# Nanobody mutations against a DUF1828 domain-containing protein

The target is a DUF1828 domain-containing protein: MKKDEIELLGQAIGNYVAKSTKTIWVDKKTMQIATMMIDAYGDTVYVWVEEDGDHCRVSDGGRILFKLDPNEEDHELNETAEEIAVGSGYEFDEDHFEIYVDVDQQNLAQAVMKLAQLQVAISYLG

The starting nanobody, numbered sequentially along its chain, is: QVQLVESGGGPVEAGGSLRLSCAASGRTDSIGTLAWFRQAPGKEREFLSVLSWFNGRTSIADSVKGRFTMSRDPAKITVYLQMNGLKPEDTAVYYCAASWNPYPSSTASPESYDDWGQGTQVTVSS

Backbone model:
């Protein structure tokens, strides 16, 4: 495979990710992103982005822990999920069981994709 | 995309109680918020209560605080409105609504909700 063909494959992979990603406004300042990622339940992984001036909050809405523990009964599971999130550079809201990070616009796409990957990883704890 | 079906309405005497149900079906995997509204004849829709689906947290409109409570059953994908101390002024069609946004910026605004049920009639006699 020539150098040119390797570069074209990289671009094709990126285009596939772009085509597979759906974004819609669900509120005046909040966007829902349906990522190409599929979790352990076979479900689409979603990420929410709330704009606040030059900064954005990127969050899972609390969805992945709700899927794993909807009655909030498994404290060990929640502690493990928190450790994974914090270890990946994310914040954990203990009151809402939400994984999030605040980033600037330059880092938004990366933060979205890392959070989608994090949700996939956490989904396998169940 | 999300189907919402309200039930549990009907006639009730003043001072009585009713529990309304709203069962969700269809594409329920990313419902973020569920709410109850009501509409009396000749009036605008009035916000009553909202529930953040993934964590179960609720907020109740001041006009019904202390009398109405909202809850959920994750296994049945259902939310409830428990209505106590009913008054003739509570006579209305009661609507369930769903939003994809787990944290809509205006939970009291009908425009924040993507899917609506057909409503259930509550009639409170004196």

All structures and effects on binding described here come from computational prediction, not laboratory measurement.

## D29E

With D29E, affinity for the target is predicted to fall sharply. In the starting design, which serves as the template, CDR1 residue D29 only grazes target Y46 and R63. Glutamate keeps the charge and adds one methylene, yet the mutant has no reliable binding pose. Such light contacts do not explain the loss.

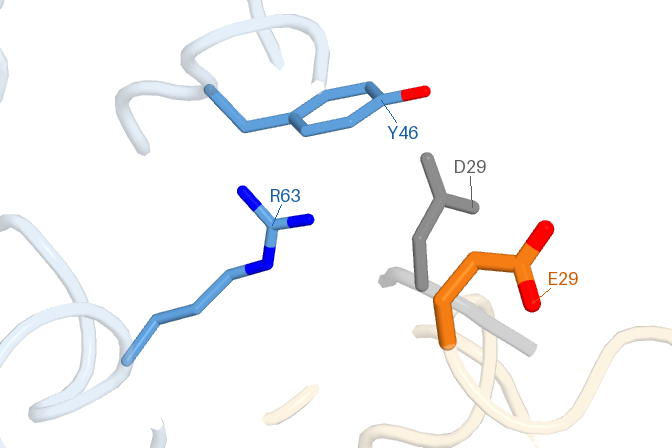
D29E beside target Y46 and R63, with the old side chain gray, the new one orange and target residues blue. Dashes in these pictures mark polar contacts in a single prediction; some don't hold up in repeat predictions, and the text doesn't count them.

## F54L

The F54L mutant is expected to bind far more weakly than the template. In CDR2, F54 rests against target W48, G61, G62, R63 and F66. Leucine gives no convincing complex, suggesting that this patch needs a broad, flat ring as well as hydrophobicity.

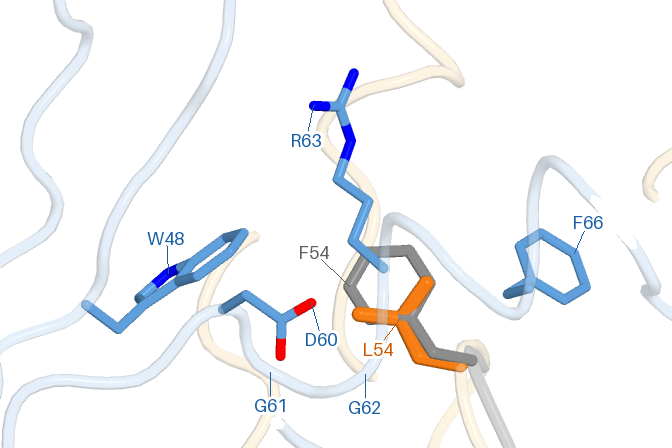
F54L laid onto the template's pose, with target W48, D60, G61, G62, R63 and F66.

## W100M

In the W100M mutant, predicted recognition of the target is better. In CDR3, W100 lies against target V26 and makes a backbone hydrogen bond to target W48. Methionine instead reaches target I24, perhaps because its flexible chain adapts to this hydrophobic strand surface. The mutant becomes the template.

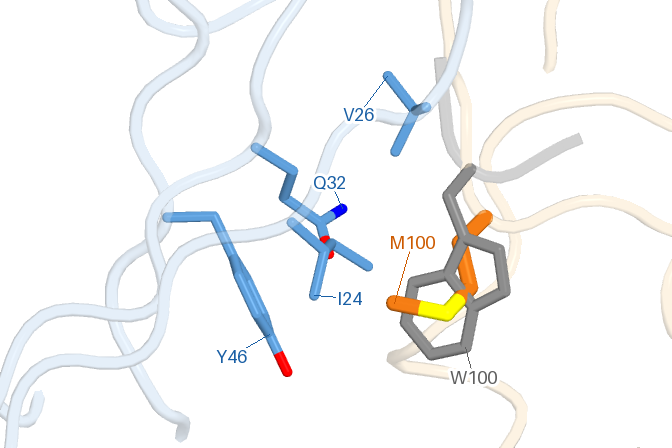
W100M with target I24, V26, Q32 and Y46.

## F54N and R57G

With F54N and R57G together, computed affinity drops steeply. The pair removes the ring at binder position 54 and the arginine that hydrogen bonds to the backbone of target D95. No dependable pose remains, and the two effects cannot be separated.

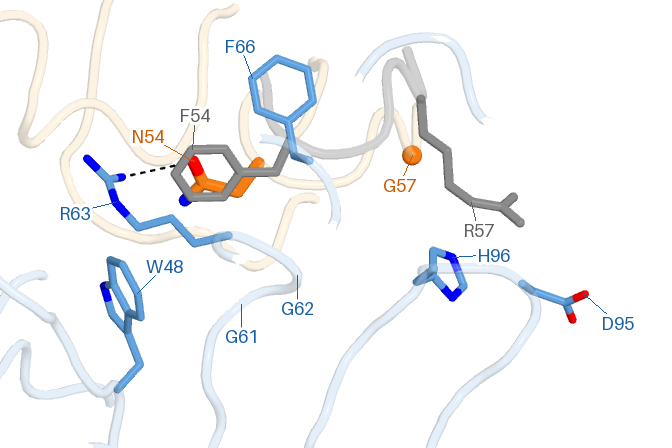
F54N and R57G with target W48, R63, F66, D95 and H96.

## F54H

The F54H mutant is predicted to bind much more weakly than the template. Histidine retains a flat ring, but the nanobody can no longer be placed reliably. Its smaller, more polar ring probably covers target W48, G61, G62, R63 and F66 less well than phenylalanine.

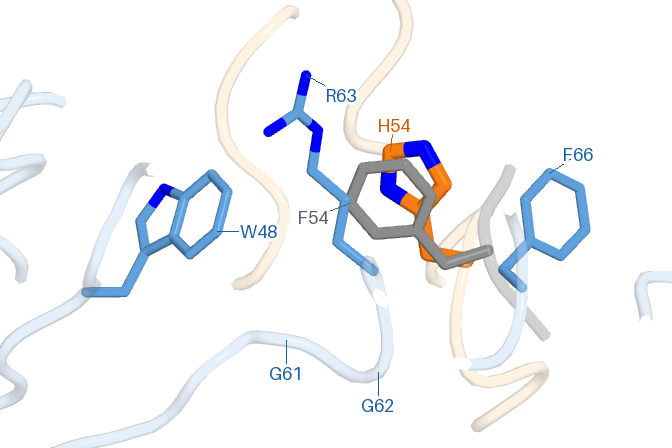
F54H with target W48, G61, G62, R63 and F66.

## P102M

In the P102M mutant, modelled recognition is far poorer. Binder P102 sits against target W48, whereas methionine yields no credible complex. Proline may both fit the indole surface and hold CDR3 in shape, which a flexible residue would struggle to do.

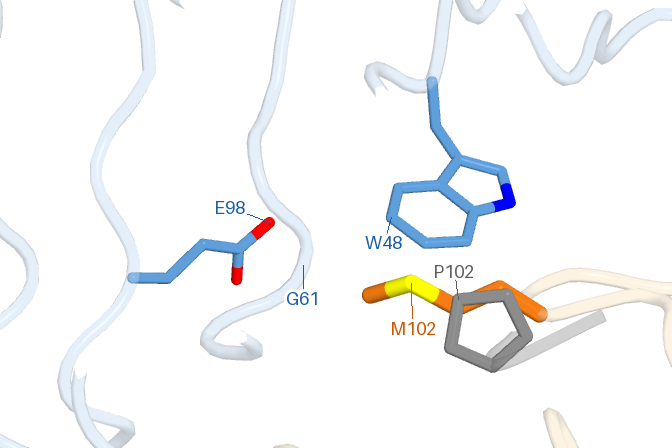
P102M with target W48, G61 and E98.

## D29L

In the event of D29L, affinity is expected to decrease greatly. Binder D29 only brushes target R63 in this template, yet similarly sized, nonpolar leucine leaves the pose unresolved. Together with D29E, this suggests that both short reach and polarity matter here.

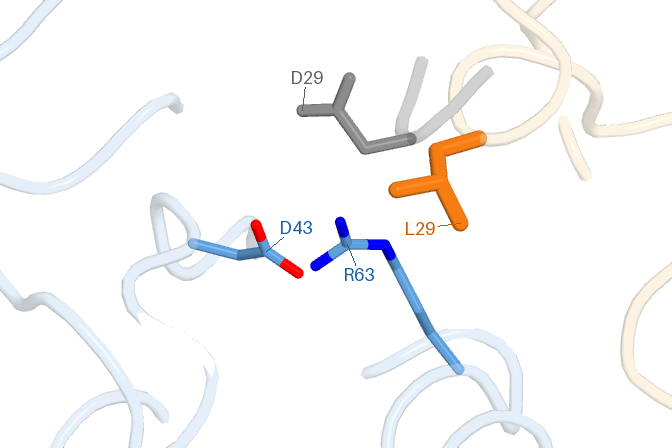
D29L with target D43 and R63.

## F54Y and Y103Q

The mutant carrying F54Y and Y103Q is predicted to bind more strongly than the template. Y54 preserves the ring's packing against target W48, G62, R63 and F66, though not G61. In CDR3, Y103 contacts target G61 and E98 and hydrogen bonds to the G61 backbone; Q103 exchanges these for a hydrogen bond to target E98, a natural partner for its amide.

Binder D29 also gains a backbone hydrogen bond to target R63, and binder S30 meets target Y46. Neither mutation can be credited alone, and both enter the template.

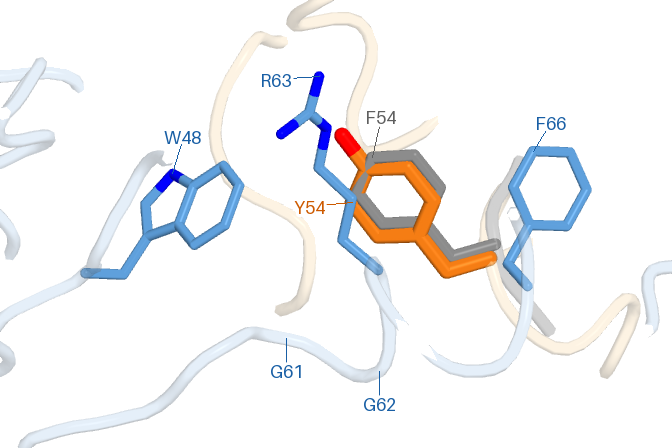
F54Y with target W48, G61, G62, R63 and F66.

## W53V

In the W53V mutant, predicted recognition is poorer. Either residue at this CDR2 position touches target F66, but with valine the nanobody shifts. New contacts include a salt bridge from binder R57 to target D93, while CDR1 loses contacts with target Y46 and R63. Tryptophan's bulk may set the nanobody's orientation, and it is retained.

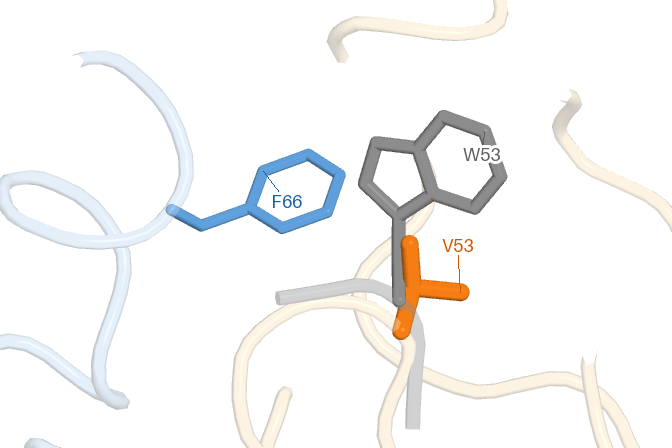
W53V with target F66.

## D29W

With D29W, modelled affinity decreases sharply. Binder D29 now lies against target Y46 and hydrogen bonds to it, while its backbone bonds to target R63. Tryptophan produces no trustworthy pose, consistent with a site suited to a short, polar side chain.

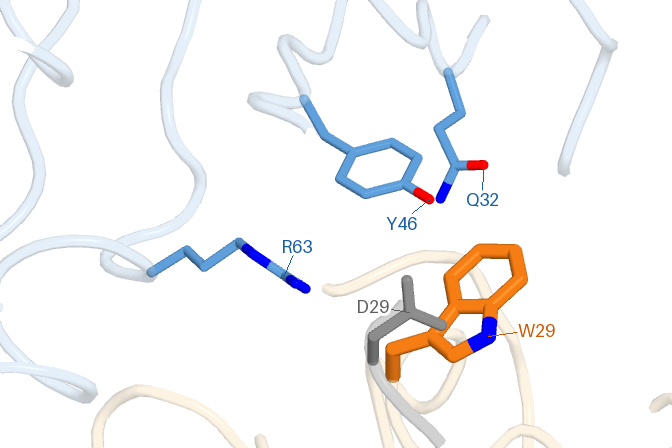
D29W with target Q32, Y46 and R63.

## Y54W, N55D, S99A and P104V

The mutant combining Y54W, N55D, S99A and P104V is expected to bind far more weakly than the template. Beforehand, Y54 covers the patch around target F66, N55 leans on target H96, and CDR3 residues S99 and P104 skim target V26 and D27, respectively. The mutant has no reliable pose, and no single change can be blamed.

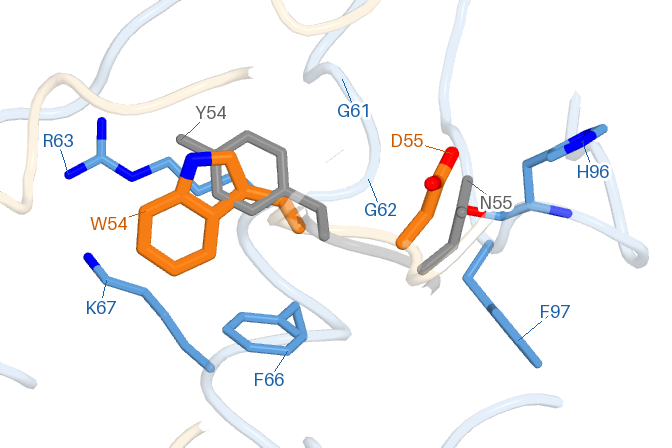
Y54W and N55D with target G62, R63, F66, H96 and F97.

## N55S

In the N55S mutant, predicted recognition is essentially intact. Serine, also small and polar, keeps asparagine's contact with target H96. Binder D29 and S105 lose hydrogen bonds to target R63 and D27, respectively, and binder S30 leaves target Y46, at no evident cost. The template stays unchanged.

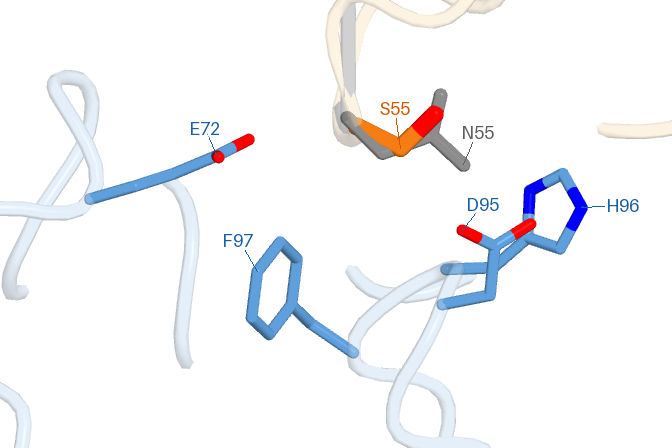
N55S with target E72, D95, H96 and F97.

## S30M, N55S, E111D and D114N

With S30M, N55S, E111D and D114N, affinity is predicted to increase. Binder S30 rests on target Y46, whereas M30 only brushes target Q32 and Y46. S55 keeps the contact with target H96, which binder R57 now joins. CDR3 positions 111 and 114 make no persistent target contact before or after.

Binder D29 loses its hydrogen bonds, and M100 loses a backbone bond to target W48, so the contacts do not readily explain the gain. All four mutations pass into the template.

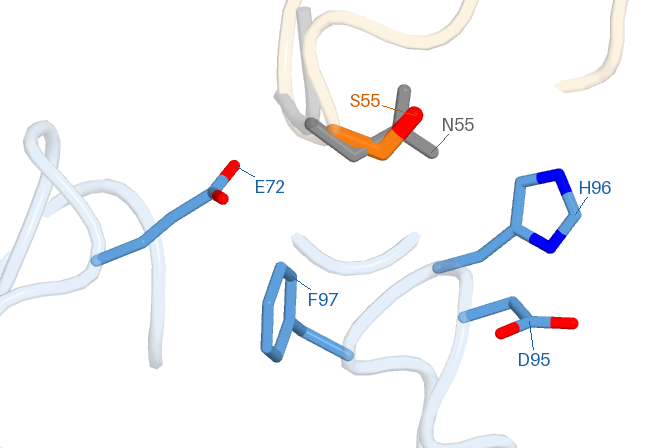
N55S with target E72, D95, H96 and F97.

## Y54W

The Y54W mutant is expected to bind on par with the template. Tryptophan keeps tyrosine's contacts and adds target G61. Binder R57 gains salt bridges to target D93 and E98, while framework P74 parts from target P70. This tolerance suggests that Y54W alone does not account for the earlier loss with N55D, S99A and P104V, although the template differs. Y54 is kept.

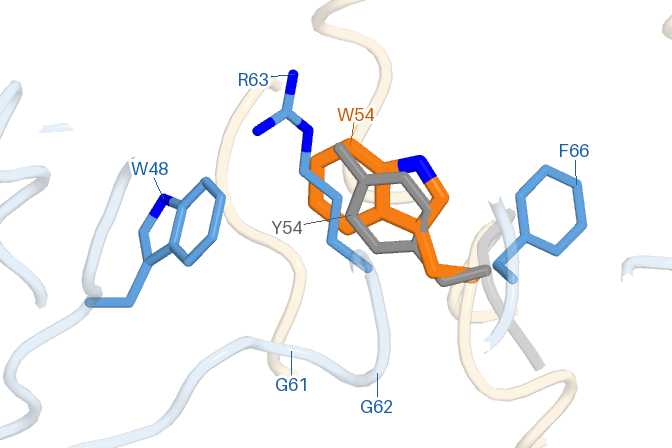
Y54W with target W48, G61, G62, R63 and F66.

## R27I, D29H, Y54L and S55N

In the mutant with R27I, D29H, Y54L and S55N, computed recognition is much poorer. In the template, CDR1 residues R27 and D29 graze target Y46, Y54 covers the patch around target F66, and S55 meets target H96. No convincing complex survives. The earlier single mutants make positions 29 and 54 plausible causes, but neither is isolated here.

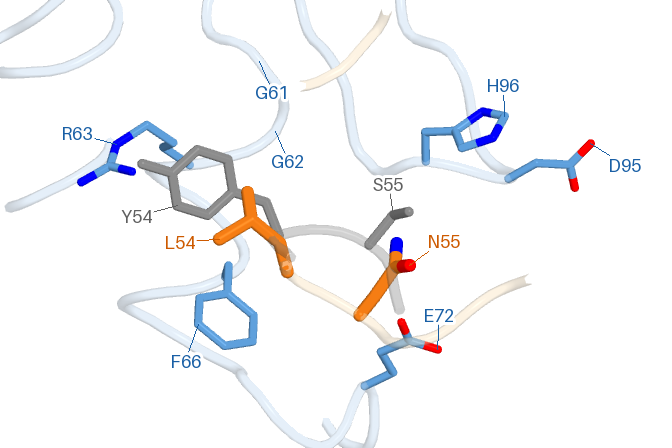
Y54L and S55N with target G62, R63, F66, D95 and H96.

## Y54R

In the event of Y54R, predicted affinity falls steeply. Tyrosine's packing against target W48, G62, R63 and F66 gives way to an uncertain pose. Arginine probably substitutes poorly for a large aromatic ring, and it would bring positive charge near target R63.

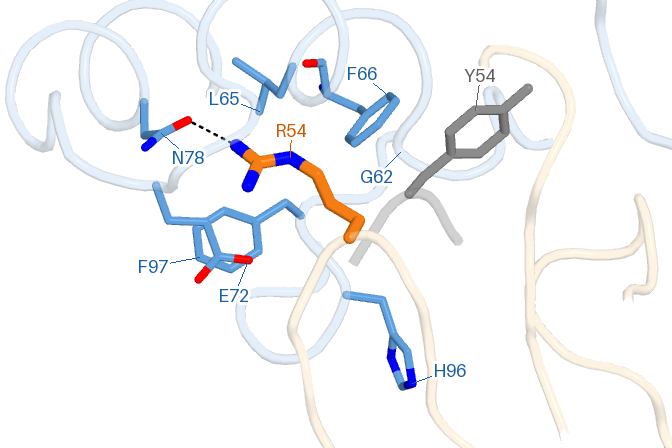
Y54R with target G62, L65, F66, E72, H96 and F97.

## N101E

The N101E mutant is predicted to bind far more weakly than the template. In CDR3, N101 nestles against target V26 and T30 and hydrogen bonds to target D27 and T30. Glutamate gives no dependable pose, plausibly because it is longer, lacks the amide's hydrogen bond donor and repels target D27.

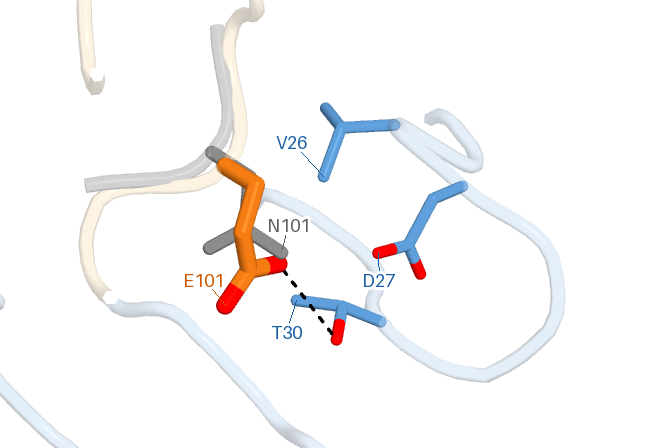
N101E with target V26, D27 and T30.

## M100W

In the M100W mutant, modelled recognition is better. Both side chains contact target I24 and V26, but the indole may cover them more fully. Binder D29 regains its hydrogen bond to target Y46, M30 settles against target Q32, and Q103 replaces R57 against target H96.

This mutation reverses the earlier favorable W100M, so the preference at this position appears to depend on the surrounding sequence. Tryptophan is carried forward.

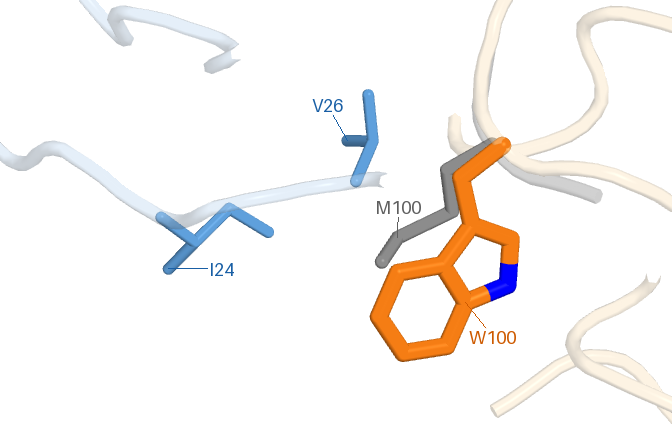
M100W with target I24 and V26.

## The final design and what the target favors

The best design overall is: QVQLVESGGGPVEAGGSLRLSCAASGRTDMIGTLAWFRQAPGKEREFLSVLSWYSGRTSIADSVKGRFTMSRDPAKITVYLQMNGLKPEDTAVYYCAASWNPQPSSTASPDSYNDWGQGTQVTVSS

It differs from the start by S30M, F54Y, N55S, Y103Q, E111D and D114N. Its predicted binding is far better, and its interface is modelled with confidence.

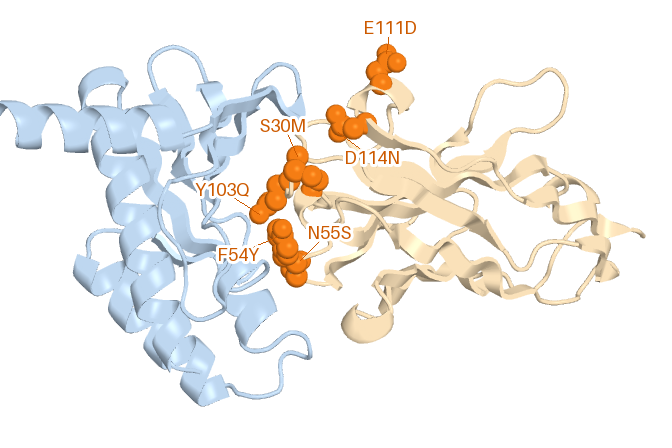
The final complex, with the target pale blue, the binder pale orange and side chains that differ from the start as orange spheres.

In CDR2, the predictions favor a large aromatic residue at position 54, against target G62, R63 and F66. Phenylalanine, tyrosine and tryptophan are all accommodated. Bulky W53 and framework R72 and P74 also contact target F66. Position 55 accepts serine or asparagine against target H96, while binder R57 forms a salt bridge with target E72 and bonds to the backbone of target D95.

In CDR3, they favor a large hydrophobic residue at 100 over target I24 and V26, asparagine at 101 for target D27 and T30, and proline at 102 against target W48. In the final complex, binder Q103 hydrogen bonds to target E98 and binder N114 to the backbone of target V26, though neither mutation is tested alone. In CDR1, aspartate at 29, beside target Y46, is preferred to every replacement tried, even when its contacts look slight.

The predictions argue against leucine, histidine or arginine at binder position 54, valine at 53, longer or nonpolar side chains at 29, glutamate at 101, and methionine in place of P102.